# Mutating an antibody Fv against a response regulatory domain-containing protein

The target is a response regulatory domain-containing protein from Cyanobacteriota: MALVLIIDDAAFSRRMIRKFLQVDGYEILEASNGREGLEMVHKHQPNCVLADILMPEMNGFEFLQALQDEQLKIPTIIISADIQDGSRNQSYQLGAVNFINKPPKESELRAAVQQVLNTKE

The starting Fv, numbered sequentially along each chain: VH: QVQLVQSGAEVKKPGASVKVSCKASGYTSTFGSFHWVRQAPGQGLEWMGRIFPAFDSTKYAPRLQDRVTMTRDTSTSTVYMELSSLRSEDTAVYYCARKEIPTSITDEQKEYWGQGTTVTVSS VL: DVVMTQSPLSLPVTLGQPASISCKSSQSLVNIGGITLLNWFQQRPGQSPRRLIYKVSNRDSGVPDRFSGSGSGTDFTLKISRVEAEDVGVYYCMQSTEWPLTFGQGTRLEIK

Folding the sequences together gives this model.
């Protein structure tokens, strides 16, 4: 059973994403900022992370950098309302495996997570 | 400025254990990992393992994993590396290095090294 | 373990001349996010190692611009455009893509 971590400071966003993914039978963890998310990565070793960019304490870019610095092989999909081309490009330069605009469509989100989990194995 | 100060040189006999400390002073971040790297006389660098003190998370080089233990004391910003069942081949300078996790995107990655601790294993 | 192979192991250089050090990995150093985590370290005589370059080509703060890194996949190069006396020491490549972290054998740079 795959373990998916959702990192987003907005409870509504986390609940929506959880609801979309629950139909696929994943175990879901939640974090409200990048610091808490990084702690959960160390503790639980999730198979996939879904992270917002704009978060308190540690934003999504800082989170991606931290994964690299610690050799944490956790594929991370950025889900963000920040539609600027710079944010998408920077996410990929920091190692994001995908970028999804908020609000995510259920089919797009589920496909992206499935693709990550099939590739990671 | 962050400085890493390691404990003093040690002389040990084969079969003994050694515990080296590494204290961070000038600490500016709650997030960071400590790596241990050793260097035998005239030889290159060998990564031994890493501890992430905030989460008590360790990862050891497979060649050493049955003999090395890394621990932390968060109240003193100190990490320890203990190597057991010492052999003459373990004679080396042992370095700690701290990697900071940036708190903003404009921060450069920072890496600091301790002064090294000489461990001599001789019969 | 990823094996890192440096050449040459000994590199005598005339002051003011360029120097080039090769590092080859036994497998690709590109991680799942497409980032290549290849680092270069300098160890001056009697000193602790110092990181010079991270992610193939990014210089650390305070590293002179005469140092440059390049490469991709499994083949990497550190270049010093004009060697100065302070550059004497041993240079190591190191990969941080895979566990465990591994260093090359080192290249001793000397002024001839």
């Amino acid at each position: 059973m795959a373990l998916v971590l959702i990192i987003d400071d907005a409870a509504f966003s986390r609940r929506m994403i959880r609801k979309f993914l629950q139909v696929d039978g994943y175990e879901i963890l939640e974090a409200s900022n990048g610091r808490e998310g990084l702690e959960m990565v160390h503790k639980h070793q999730p198979n996939c992370v879904l992270a917002d960019i704009l978060m308190p304490e540690m934003n999504g870019f800082e989170f991606l950098q931290a994964l690299q610095d610690e050799q944490l092989k956790i594929p991370t999909i950025i889900i963000s309302a920040d539609i600027q081309d710079g944010s998408r490009n920077q996410s990929y330069q920091l190692g994001a495996v995908n970028f999804i605009n908020k609000p995510p469509k259920e089919s797009e989100l589920r496909a992206a997570v499935q693709q990550v989990l099939n590739t990671k194995e | 400025q962050v400085q890493l100060v390691q404990s003093g040189a040690e002389v040990k006999k084969p079969g003994a254990s050694v515990k080296v400390s590494c204290k961070a002073s000038g600490y500016t971040s709650t997030f960071g990992s400590f790596h241990w790297v050793r260097q035998a006389p005239g030889q290159g660098l060998e990564w031994m393992g890493r501890i992430f003190p905030a989460f008590d998370s360790t990862k050891y080089a497979p060649r050493l994993q049955d003999r090395v233990t890394m621990t932390r004391d968060t109240s003193t910003s100190t990490v320890y590396m203990e190597l057991s069942s010492l052999r003459s081949e373990d004679t080396a300078v042992y370095y700690c290095a701290r990697k900071e996790i940036p708190t903003s995107i404009t921060d450069e990655q920072k890496e600091y090294w301790g002064q090294g601790t000489t461990v001599t294993v001789s019969s | 373990d990823v094996v890192m192979t440096q050449s040459p192991l000994s590199l005598p250089v005339t002051l003011g001349q360029p120097a080039s050090i090769s590092c080859k990995s036994s497998q690709s150093l590109v991680n799942i996010g497409g980032i290549t985590l290849l680092n270069w370290f300098q160890q001056r005589p009697g000193q602790s190692p110092r990181r010079l370059i991270y992610k193939v080509s990014n210089r650390d703060s305070g590293v002179p611009d005469r140092f440059s890194g390049s490469g991709s996949g499994t083949d990497f190069t550190l270049k010093i455009s004009r060697v100065e006396a302070e550059d004497v020491g041993v240079y190591y490549c190191m990969q941080s893509t895979e566990w465990p972290l591994t260093f090359g054998q080192g290249t001793r740079l000397e002024i001839k």

Nothing here is measured; all structures and outcomes are predictions.

## The first loops of both chains

The first mutant combines heavy-chain F to P at position 31 with light-chain I to W at position 32 and G to K at position 33. Upon these mutations, the complex is predicted to form less readily. Originally, heavy-chain F31 rests against target M58, light-chain I32 against target K73 and P75, and light-chain G33 grazes target G95, A96 and V97. The mutant cannot be placed reliably, so its contacts are unknown.

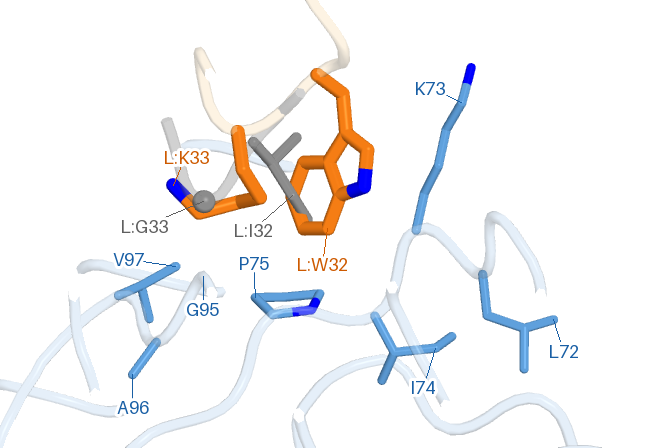
Light-chain I32W and G33K near target K73, P75 and G95, with old side chains gray, new ones orange and target residues blue. Dashes in these pictures mark polar contacts in a single prediction; the text counts only contacts that most of the models share.

The thing to know about heavy-chain F to W at position 31, with light-chain I to M at position 32 and E to Q at position 98, is that the combination weakens the predicted interaction. Glutamine lacks the charge behind light-chain E98's salt bridge to target K73. That is a plausible cost, though no dependable structure confirms it.

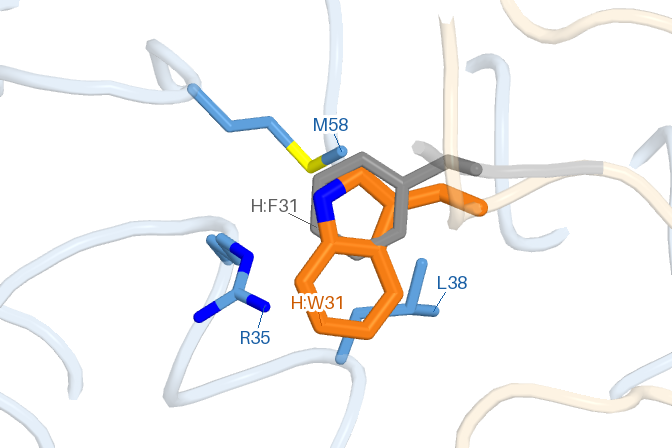
Heavy-chain F31W, overlaid on the earlier pose, near target R35, L38 and M58.

With heavy-chain S to D at position 104 and Q to R at position 109, plus light-chain G to V at position 33, the modelled interaction loses strength against the running best. Heavy-chain S104 has no lasting partner, and heavy-chain Q109 only brushes target Q65. Such faint contacts, and an uncertain mutant pose, leave the loss unexplained.

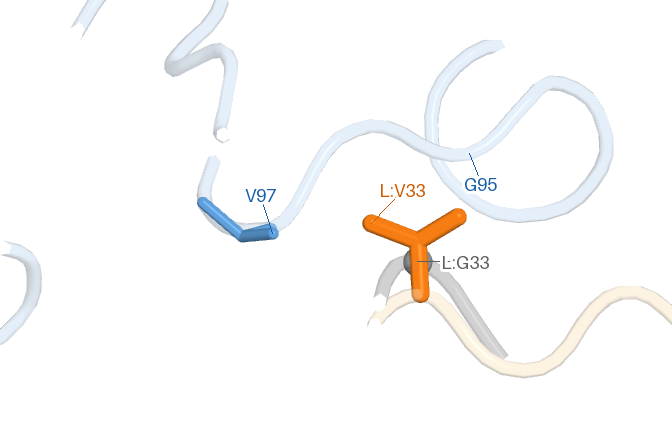
Light-chain G33V beside target G95 and V97.

Upon light-chain G to D at position 33 and L to D at position 37, the complex is expected to form less readily. The original residues lightly touch uncharged groups, target G95 to V97 and Q68 respectively. The new arrangement is unresolved, but carboxylates here might lose water without finding a countercharge.

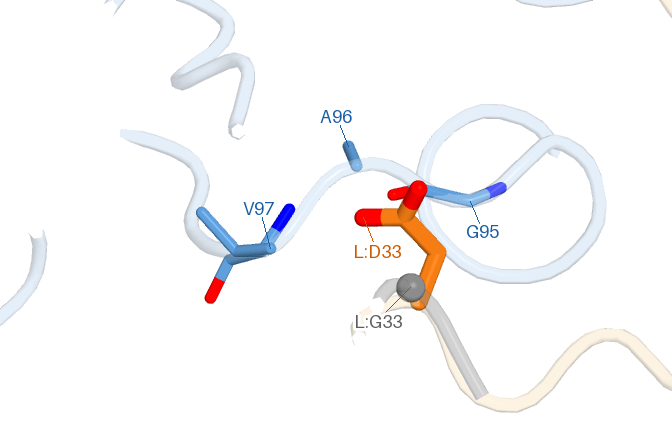
Light-chain G33D, overlaid on the earlier pose, near target G95, A96 and V97.

## The heavy chain's second and third loops

The thing to know about heavy-chain F to Y at position 55 and S to A at position 104 is that together they weaken predicted binding. Heavy-chain F55 lies against target L38 and E39. Tyrosine's added hydroxyl may fit poorly there, but the mutant has no trustworthy pose and the alanine could also be responsible.

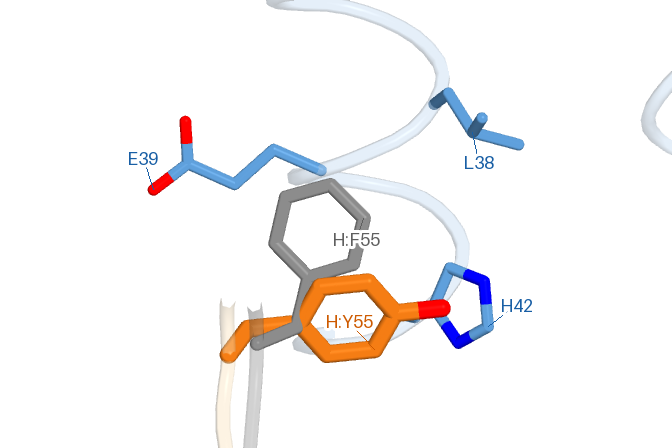
Heavy-chain F55Y, overlaid on the earlier pose, near target L38, E39 and H42.

The next mutant carries heavy-chain F to L at position 52, I to P at position 101 and I to L at position 105. Its computed interaction loses strength against the running best, still the starting design. There, heavy-chain F52 meets target L38 and E70, heavy-chain I105 meets target F61, and heavy-chain I101 lacks a steady partner. The leucines change the packing shape and proline restricts the backbone; without a settled pose, either could matter.

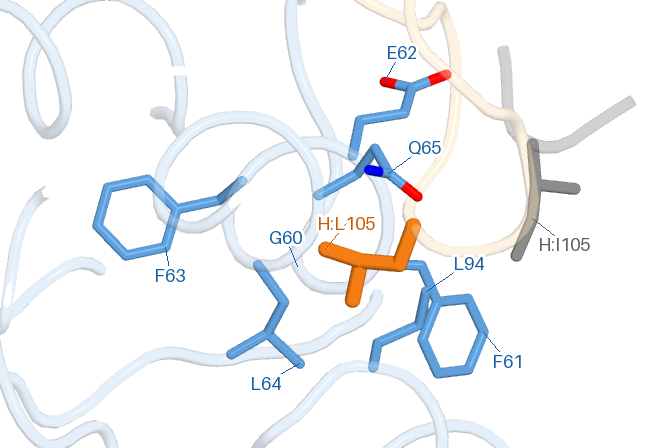
Heavy-chain I105L, overlaid on the earlier pose, near target F61, Q65 and L94.

## The third loops and their neighbours

Upon heavy-chain T to N at position 106, with light-chain T to S at position 97 and L to E at position 101, the complex is predicted to form far more readily. All three mutations enter the running best.

Where light-chain L101 only skims target Q71, E101 makes a hydrogen bond, as a carboxylate readily does with an amide. Light-chain S97 lightly touches target Q71 as well as K73, heavy-chain N106 just reaches target Q90, and unchanged light-chain L37 settles against target Q68. The new hydrogen bond is an appealing explanation, but no mutant isolates it.

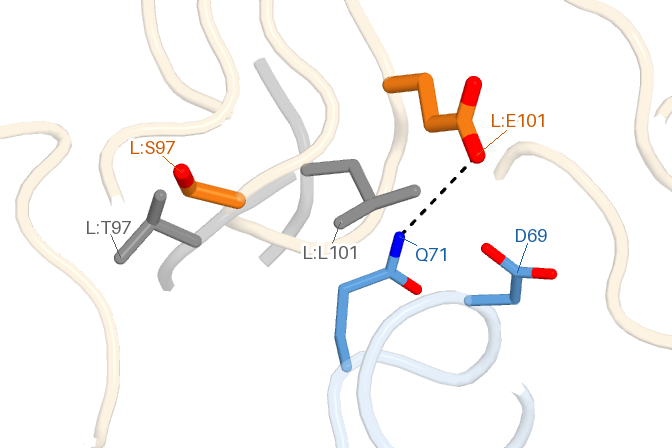
Light-chain T97S and L101E with target D69 and Q71.

The thing to know about heavy-chain P to L at position 102 with light-chain I to V at position 35 is that the pair strengthens the predicted interaction, and both are kept. Heavy-chain L102 retains proline's contact with target Q65, adds a backbone hydrogen bond to it and reaches target L94. Heavy-chain E100 also gains a backbone hydrogen bond to target Q65. Replacing proline frees a backbone NH and may let the loop fit better. Meanwhile, the shorter light-chain V35 loosens the contact with target Q93.

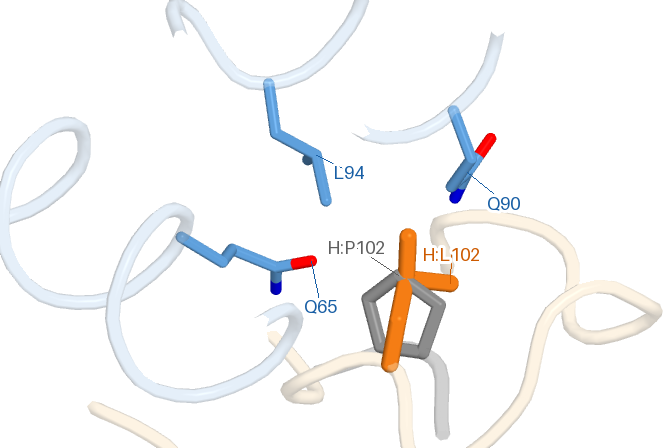
Heavy-chain P102L with target Q65, Q90 and L94.

## Around target M58, D69 and E70

With heavy-chain F to N at position 31 and K to H at position 99, the modelled interaction loses a great deal of strength. In the running best, heavy-chain F31 covers target E57 and M58, and heavy-chain K99 forms a salt bridge with target D69. No reliable mutant complex emerges, but asparagine offers little nonpolar surface, and a shorter, mostly neutral histidine is unlikely to preserve that bridge.

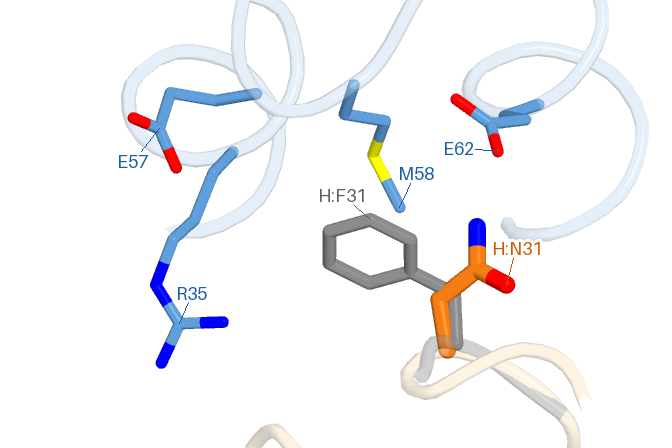
Heavy-chain F31N, overlaid on the earlier pose, near target E57, M58 and E62.

Upon heavy-chain F to H at position 52 and S to T at position 57, the complex is expected to form more readily, and both mutations carry forward. Heavy-chain F52 simply leans on target A66 and E70, whereas H52 both contacts and hydrogen-bonds target D69 and E70. A ring with polar nitrogens plausibly suits this acidic patch.

Elsewhere, heavy-chain R50 gains a hydrogen bond to the backbone of target D69, while heavy-chain F31 and I105 pick up target E62 and F61 respectively. These gains apparently outweigh the hydrogen bonds lost from heavy-chain position 57 to target E70 and from heavy-chain E100 to target Q65.

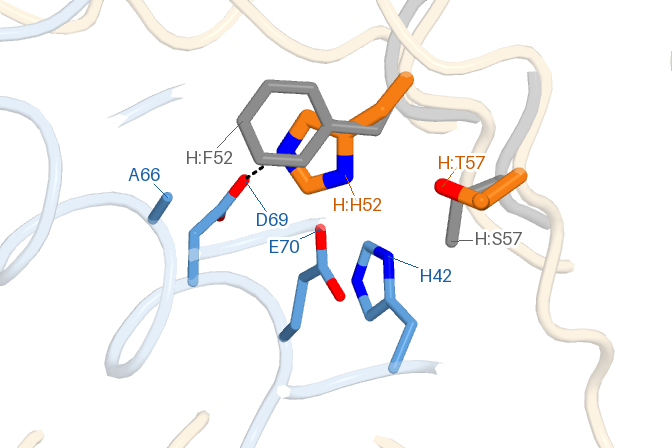
Heavy-chain F52H and S57T with target H42, A66, D69 and E70.

The thing to know about heavy-chain F to L at position 31, I to E at position 101 and T to S at position 103 is that they greatly weaken predicted binding. In the running best, heavy-chain I101 nestles against target E62, Q65 and A66, and heavy-chain T103 makes a backbone hydrogen bond to target N59. The mutant's placement is uncertain, but target E62 may repel the new glutamate, and leucine may cover less of target M58 than phenylalanine does.

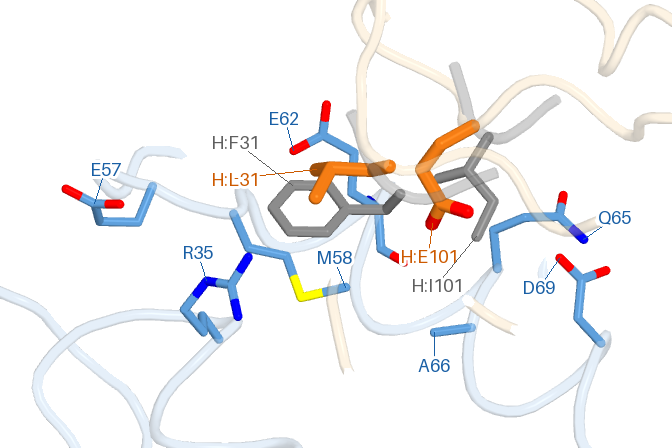
Heavy-chain F31L and I101E with target M58, E62, Q65 and A66.

## Nonpolar contacts and the polar groups beside them

With heavy-chain I to K at position 105 and light-chain L to T at position 37, the computed interaction loses strength against the running best. Heavy-chain K105 still touches target F61, but trades target G86 and Q90 for S87 and a salt bridge to D82. Light-chain T37 keeps target Q68. However, heavy-chain S33 and H52 lose their hydrogen bonds to target D69, suggesting that a new salt bridge need not repay disruption elsewhere.

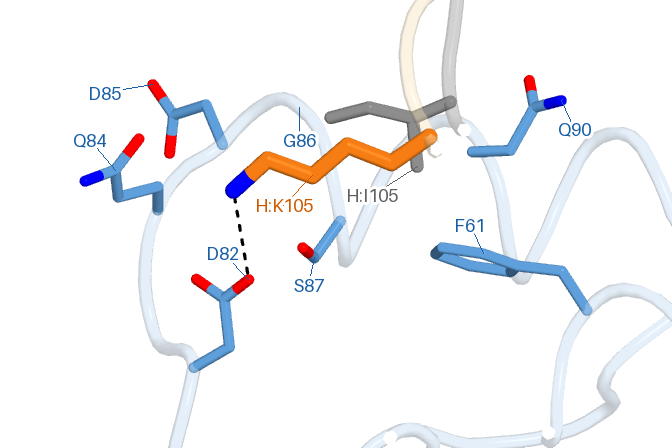
Heavy-chain I105K with target F61, D82, S87 and Q90.

Upon heavy-chain F to D at position 55 and light-chain L to Q at position 37, the complex is predicted to form far less readily. Beforehand, heavy-chain F55 sits against target R35, L38 and M58, and light-chain L37 against target Q68. A small, charged aspartate probably cannot replace a ring beside leucine and methionine, though the mutant's contacts remain undetermined.

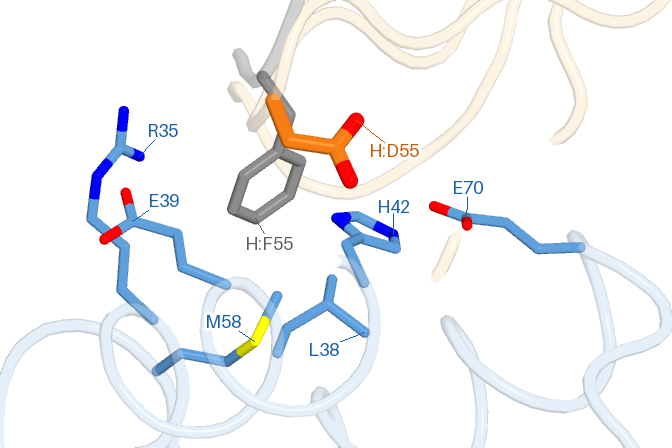
Heavy-chain F55D, overlaid on the earlier pose, near target R35, L38 and M58.

The thing to know about heavy-chain F to M at position 31 with S to T at position 33 is that the pair weakens the modelled interaction. Heavy-chain M31 keeps target M58 but gives up E57 and E62. Heavy-chain T33 presses against target D69 without serine's hydrogen bond, and heavy-chain H52 loses its hold on that aspartate too. Either mutation could account for the decline.

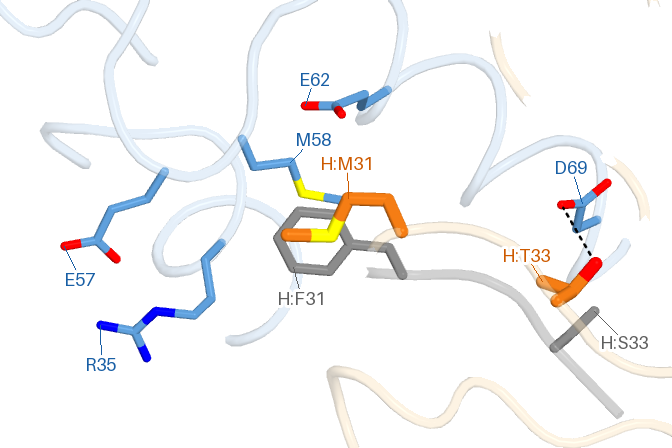
Heavy-chain F31M and S33T with target E57, M58, E62 and D69.

With heavy-chain F to M at position 31 and E to D at position 100, the predicted interaction loses strength against the running best. Heavy-chain M31 touches target R35 and M58, missing E57 and E62, while heavy-chain D100 gains a backbone hydrogen bond to target Q65. Again, heavy-chain S33 and H52 lose their hydrogen bonds to target D69, and heavy-chain I105 loses target Q90. The repetition points to the shared methionine, although it is never tested alone.

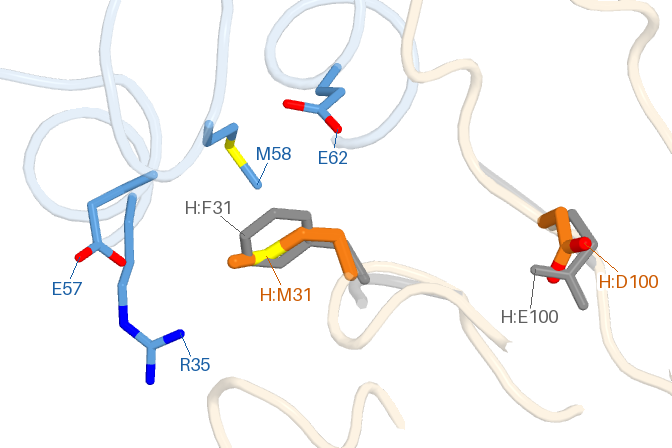
Heavy-chain F31M and E100D with target R35, E57, M58 and E62.

## The whole interface

The overall best design carries heavy-chain F52H, S57T, P102L and T106N with light-chain I35V, T97S and L101E. It is predicted to bind far better than the start, with a confidently modelled interface.

Its sequence: VH: QVQLVQSGAEVKKPGASVKVSCKASGYTSTFGSFHWVRQAPGQGLEWMGRIHPAFDTTKYAPRLQDRVTMTRDTSTSTVYMELSSLRSEDTAVYYCARKEILTSINDEQKEYWGQGTTVTVSS VL: DVVMTQSPLSLPVTLGQPASISCKSSQSLVNIGGVTLLNWFQQRPGQSPRRLIYKVSNRDSGVPDRFSGSGSGTDFTLKISRVEAEDVGVYYCMQSSEWPETFGQGTRLEIK

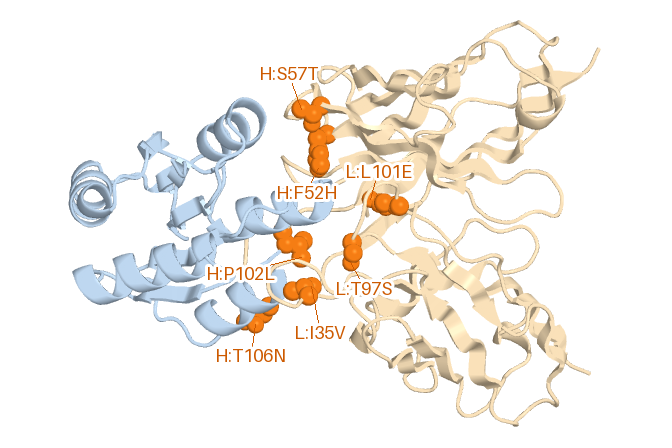
The final complex, with the target pale blue, the binder pale orange and side chains that differ from the start as orange spheres.

The predictions favor phenylalanines at heavy-chain positions 31 and 55 around target M58, and aliphatic side chains at heavy-chain positions 101, 102 and 105 along target F61 to A66. For target D69 and E70, they favor hydrogen-bond donors and positive charge, supplied by heavy-chain S33, R50, H52 and K99. On the light chain, they favor an acceptor at position 101 for target Q71, an acid at 98 for target K73, and nonpolar residues at 32 and 37 for target P75 and Q68.

Because every mutant combines mutations, each preference is an inference. With that caution, the predictions argue against replacing heavy-chain F31 or F55, charging heavy-chain positions 101 or 105, enlarging light-chain G33, or gaining a contact at the expense of the hydrogen bonds around target D69.